The target is a YCII-related domain-containing protein from a Myxococcaceae bacterium.

Target sequence: MPTPLEPRYFLCKLLPPRASFASDMTPTERAAMESHVQYWTAKMVEGVALLFGPVLDPAGAWGVGVVRVEDEAALRRLQDEDPAIRAGIGLRYETLPMARVVSPIVEA

Starting nanobody (VHH), numbered sequentially along the chain: EVQLVESGGGLVQAGGSLGLSCSASGLTSPGSVLGWYRQAPGKQREFVARITVGRSADYADTVKGRFTISRDNAKNTVYLQMNSLKPEDTAVYYCSSLQISMVIYWGQGTLVTVSS

All structures here are computed, and every effect comes from comparing predicted interfaces, not from measurement.

## Mutant 1: Q99H+M102Y

The starting nanobody is the first reference, the best design so far, and has no reliable modelled position on the target. What happens when its CDR3 residues Gln99 and Met102 become histidine and tyrosine?

Result: Predicted affinity is lower. The mutant is not reliably placed either, so no contacts explain the drop, and the two substitutions cannot be judged separately.

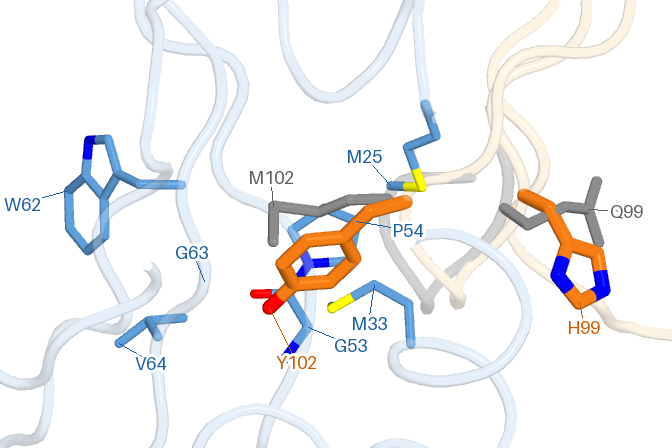
Q99H+M102Y with target residues including Met25, Met33, Pro54 and Trp62; old side chains are gray, new ones orange and target residues blue. Each close-up shows one of several predicted models, with close polar atoms joined by dashes; the text follows the consensus of the predictions, so the two can differ.

## Mutant 2: I100K

Ile100, also in the binder's CDR3, has no established partners. How does a positively charged lysine fare in its place?

Result: The mutant is predicted to bind worse. Its placement stays uncertain, leaving the cause unknown.

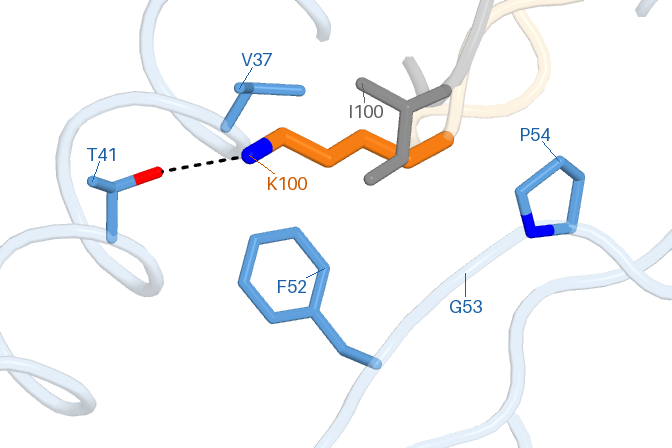
I100K with target residues Val37, Thr41, Phe52, Gly53 and Pro54.

## Mutant 3: Y105F

The binder's Tyr105 ends CDR3 and has no dependable contacts. What does removing its hydroxyl group do?

Result: Predicted binding is essentially unchanged, and the starting design remains the reference. Neither ring gives a well-defined complex.

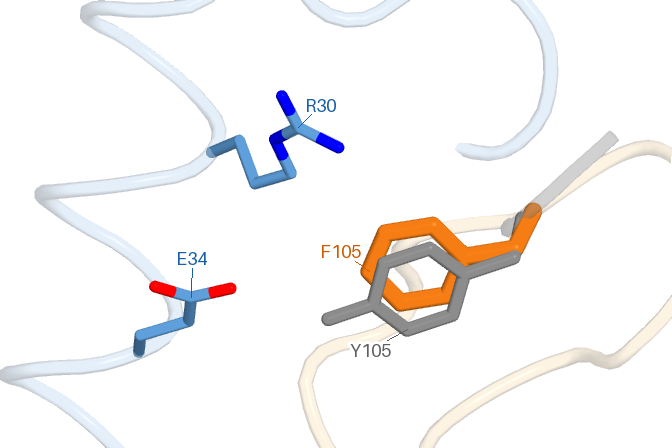
Y105F with target residues Arg30 and Glu34.

## Mutant 4: L98S

What the binder's CDR3 residue Leu98 touches is unclear. What follows from swapping it for a small, polar serine?

Result: The substitution is predicted to be harmful. Lost hydrophobic surface could be responsible, but the model is too uncertain to show it.

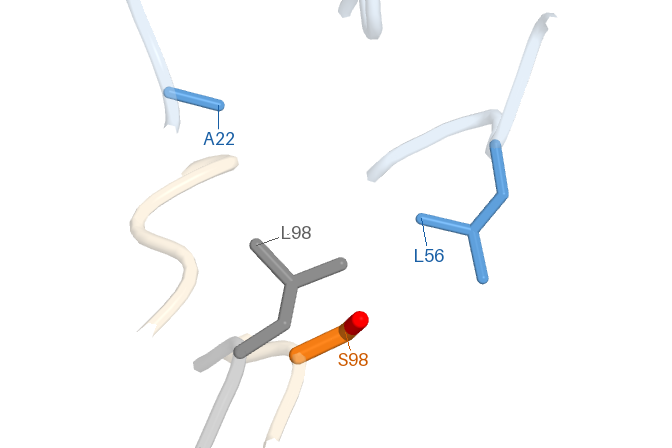
L98S with target residues Ala22 and Leu56.

## Mutant 5: I100W

The binder's Ile100 still has no defined partners. How does tryptophan, the largest aromatic residue, compare?

Result: Predicted binding is reduced. There is again no trustworthy arrangement from which to read a reason.

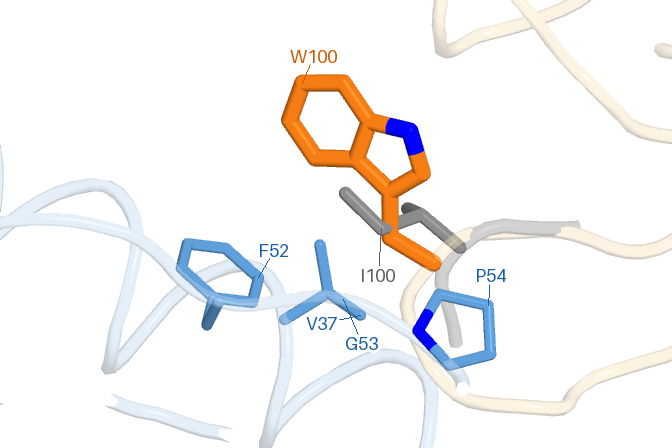
I100W with target residues Val37, Phe52, Gly53 and Pro54.

## Mutant 6: I100E+V103E

Neither Ile100 nor Val103 of the binder has reliable contacts. What if both hydrophobic CDR3 residues become negatively charged glutamates?

Result: Predicted affinity stays about the same, and the pair is not kept. Since both complexes are uncertain, this says little about whether a formed interface would tolerate these charges.

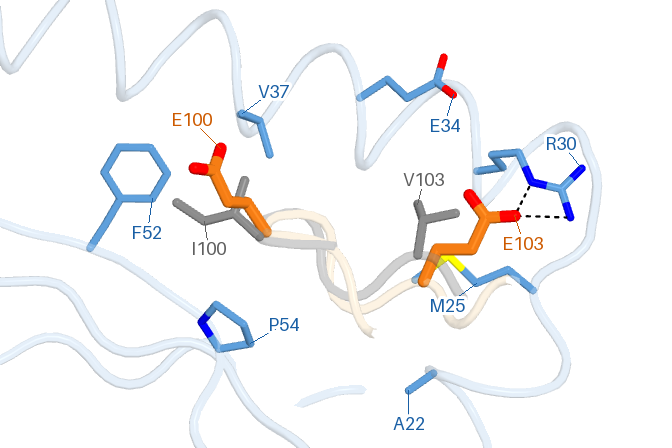
I100E+V103E with target residues including Met25, Arg30, Val37 and Phe52.

## Mutant 7: Y105E

What does glutamate do in place of the binder's Tyr105, whose contacts remain unresolved?

Result: Predicted affinity is far higher, and this mutant becomes the reference. The nanobody now takes a well-defined position, with Glu105 forming a salt bridge to Arg30 on a target helix. Neither tyrosine nor phenylalanine offers a negative charge, so this pairing probably anchors CDR3.

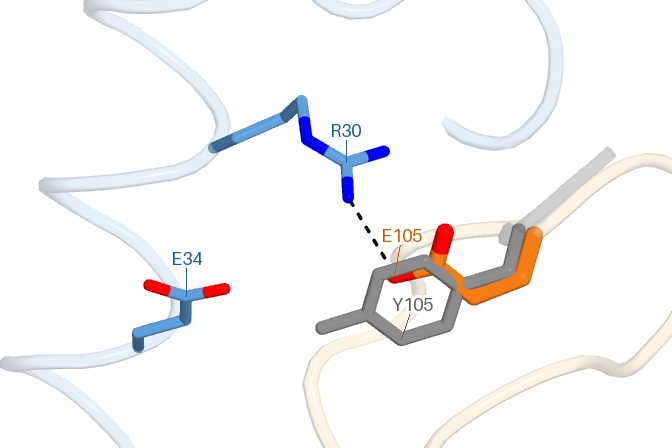
Y105E with target residues Arg30 and Glu34.

## Mutant 8: I100K

In the new reference, the binder's Ile100 rests against the target's Val37, on a helix, and Phe52, on a strand. What does lysine do in this setting?

Result: The mutant is predicted to bind far worse. Lys100 only grazes the target's Val37 and Pro54, and the binder's Met102 loses contact with target Ala61. A charged side chain probably suits this hydrophobic patch poorly, disturbing the neighbouring loop residues too.

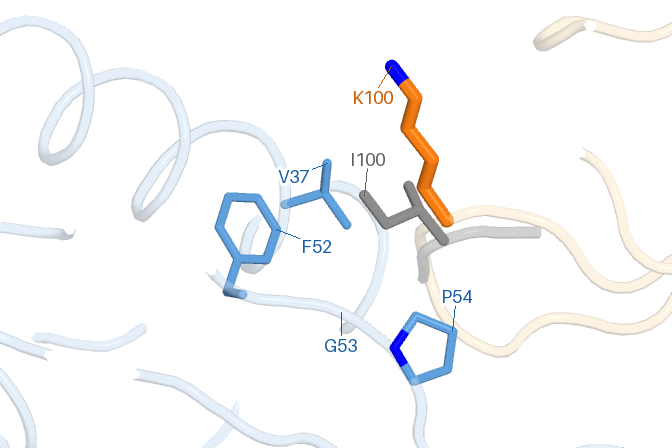
I100K with target residues Val37, Phe52, Gly53 and Pro54.

## Mutant 9: I100F

How does phenylalanine, hydrophobic but aromatic, compare with the binder's Ile100 against target Val37 and Phe52?

Result: Predicted binding is greatly reduced, and the nanobody can no longer be placed reliably. Hydrophobicity alone seems insufficient. The site may need isoleucine's compact shape, which would also fit the earlier result with tryptophan.

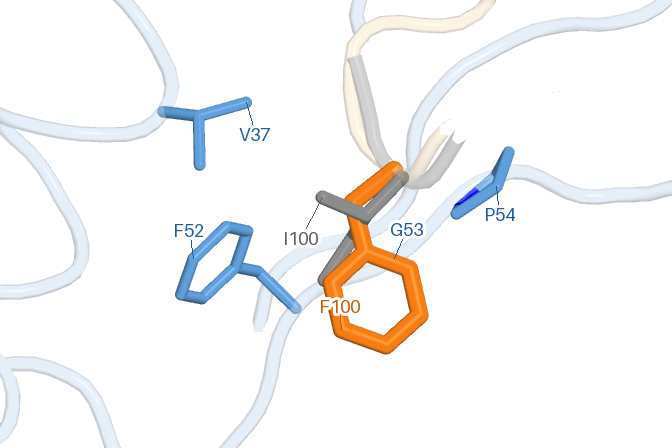
I100F with target residues Val37, Phe52, Gly53 and Pro54.

## Mutant 10: L98M

The binder's Leu98 makes only glancing contact with the target's Ala22 and Leu56. What changes with an unbranched methionine?

Result: The substitution is predicted to be helpful and joins Y105E in the reference. Met98 lies against the target's Pro54 and Leu56. Its longer, flexible side chain probably reaches hydrophobic surface that leucine hardly meets and serine would be too short to cover.

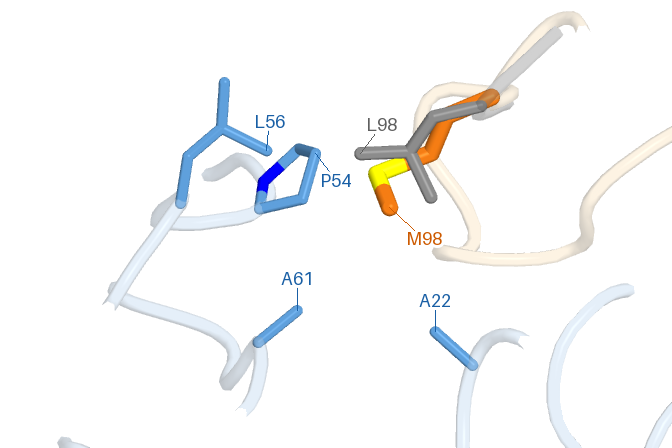
L98M with target residues Ala22, Pro54, Leu56 and Ala61.

## Mutant 11: M102W

The binder's Met102 sits among the target's Phe21, Pro54, Ala61 and Trp62. What is the effect of putting tryptophan into this hydrophobic pocket?

Result: Predicted affinity is lower. Trp102 keeps those partners except Ala61 and adds target Leu14, Pro16, Met25, Met33, Gly63 and Leu91, while the binder's Ser101 gains contact with target Glu34. The contacts do not explain the decline, though the rigid ring may crowd the pocket. Touching more residues need not mean fitting better.

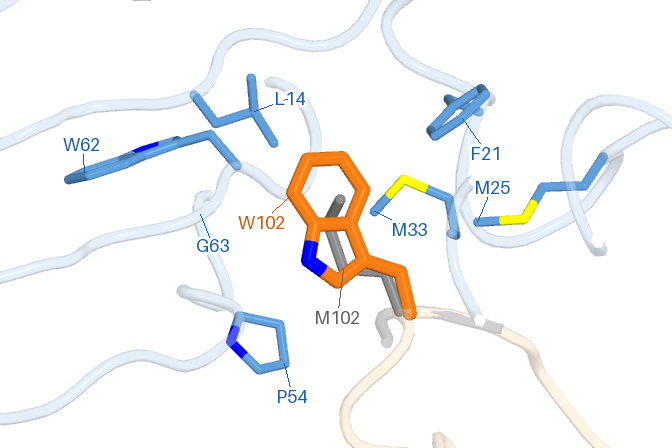
M102W with target residues including Leu14, Phe21, Met25, Met33 and Trp62.

## Mutant 12: T52Y

Thr52, in the binder's CDR2, just brushes Leu56 in a target loop. What difference does a tyrosine make?

Result: The substitution is predicted to be harmless but brings no clear gain, so the reference stands. Tyr52 leans on Leu56, and the binder's Met102 adds contacts with target Ala22 and Met33. However, binder Ile100 loses target Phe52, and binder Ile104 trades its backbone hydrogen bond to target Arg30 for one with the backbone of Ala22. The gains and losses plausibly cancel.

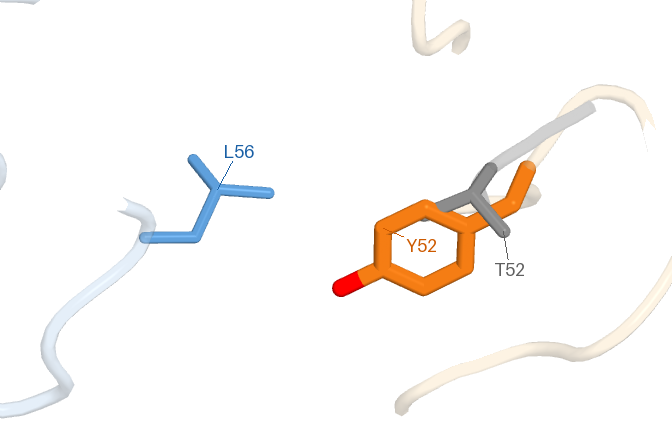
T52Y with target residue Leu56.

## Mutant 13: M102I

How does a branched isoleucine compare with the binder's Met102 among target Phe21, Pro54, Ala61 and Trp62?

Result: This mutant is predicted to bind worse. Ile102 retains all those partners and adds target Met25 and Met33. Contact with Met33 is also gained by the binder's Val103 and lost by its Ser101. These shifts give no clear cause, but branching near the backbone may fit less comfortably than methionine's flexible chain.

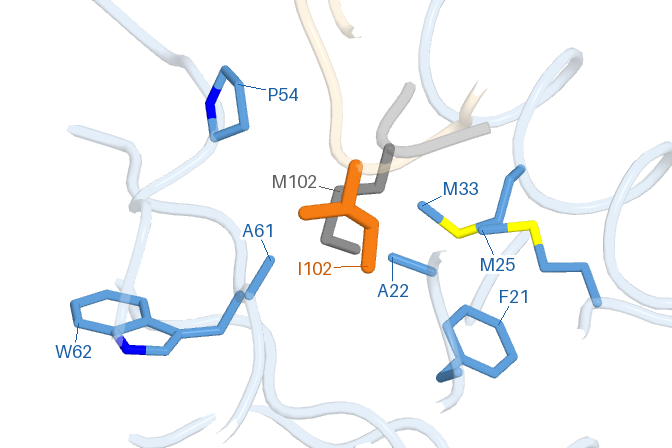
M102I with target residues including Phe21, Met25, Met33, Pro54 and Trp62.

## Mutant 14: R50Y+M102L

The binder's Arg50, in CDR2, lies against target Leu56, and its Met102 meets Phe21, Pro54, Ala61 and Trp62. What happens with tyrosine and leucine at these positions?

Result: Predicted binding is reduced. Tyr50 still touches Leu56, while Leu102 keeps the pocket contacts except Phe21. Leucine's shorter reach is a possible reason, but removing the arginine could matter as well.

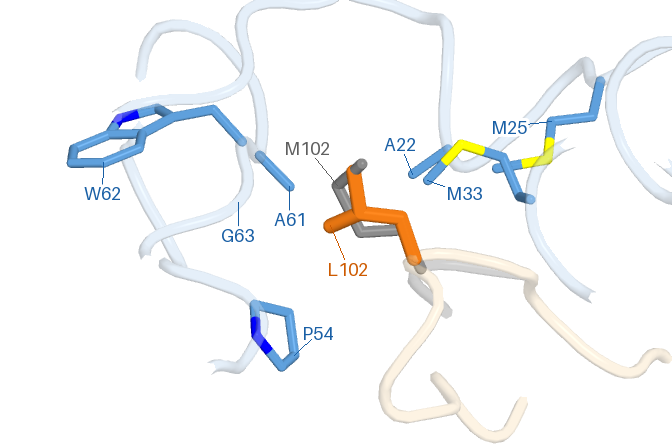
M102L with target residues including Met25, Met33, Pro54, Ala61 and Trp62.

## Mutant 15: M102H+E105G

The binder's Met102 occupies the hydrophobic pocket, and its Glu105 pairs with target Arg30. What follows when they become histidine and glycine?

Result: Predicted affinity is far lower, and the complex loses its defined arrangement. Glycine cannot form the salt bridge, and histidine brings a polar ring to a position with nonpolar partners. Either could contribute, and this mutant does not separate them.

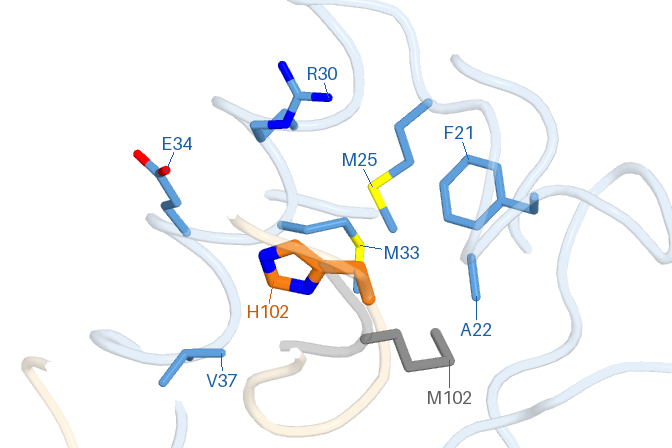
M102H with target residues including Phe21, Met25, Arg30 and Met33.

## Mutant 16: Q99R+V103A

The binder's Gln99 has only marginal contact with target Pro54, while its Val103 rests on Met25 and Arg30. How do arginine at 99 and alanine at 103 fare together?

Result: Predicted binding is improved, and both substitutions enter the reference. Arg99 forms a salt bridge with target Glu34, which the binder's Ser101 now also contacts and hydrogen-bonds. Ala103 keeps valine's partners despite being smaller. The polar network around Glu34 is a plausible cause, although neither substitution is tested alone.

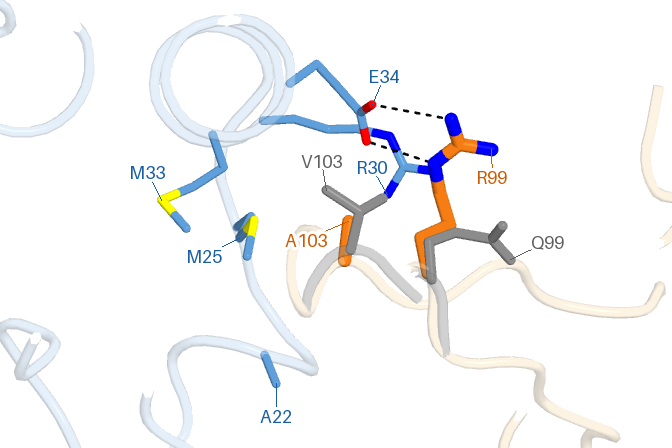
Q99R+V103A with target residues Ala22, Met25, Arg30, Met33 and Glu34.

## The resulting design

The best design carries L98M+Q99R+V103A+Y105E. It has a confidently modelled interface and is predicted to bind far better than the starting nanobody.

Final sequence: EVQLVESGGGLVQAGGSLGLSCSASGLTSPGSVLGWYRQAPGKQREFVARITVGRSADYADTVKGRFTISRDNAKNTVYLQMNSLKPEDTAVYYCSSMRISMAIEWGQGTLVTVSS

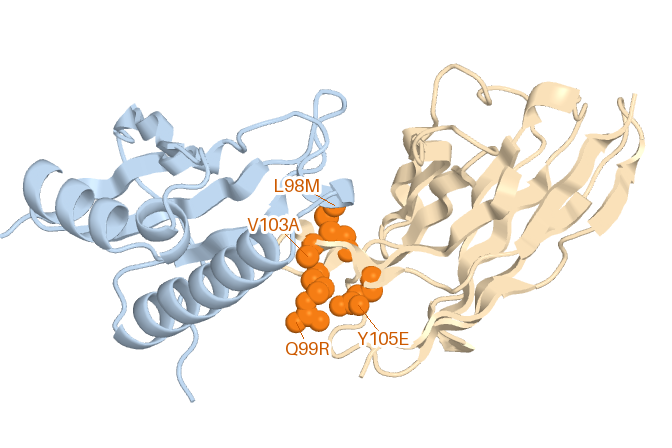
The whole final complex, with the target pale blue, the binder pale orange and side chains that differ from the start as orange spheres.

## What does this target want from a binder?

The predictions favor a CDR3 that combines complementary charges with well-fitted hydrophobic side chains. The clearest preference is glutamate at binder position 105, paired with target Arg30. Arginine at 99 meets target Glu34 on the same helix, supported by Ser101, though its predicted benefit is seen only together with alanine at 103.

For the hydrophobic surface, the models favor methionine at binder position 98 against target Pro54 and Leu56, isoleucine at 100 against Val37 and Phe52, and methionine at 102 among Phe21, Pro54, Ala61 and Trp62. A small alanine at 103 is enough to touch Met25 and Arg30.

Around this core, the binder's Ile104 contacts target Ala22 and Ser23 and makes a backbone hydrogen bond to Arg30. The binder's Val33 and Arg50 cover target Leu56, and its framework residues Tyr37 and Trp106 meet Ser23.

The predictions argue against lysine or aromatic rings at binder position 100, serine at 98, and giving up the negative charge at 105. Every mutant that replaces Met102, alone or in a pair, is predicted to bind worse, even when it touches more of the target. Matching shape and charge appears to matter more here than adding bulk.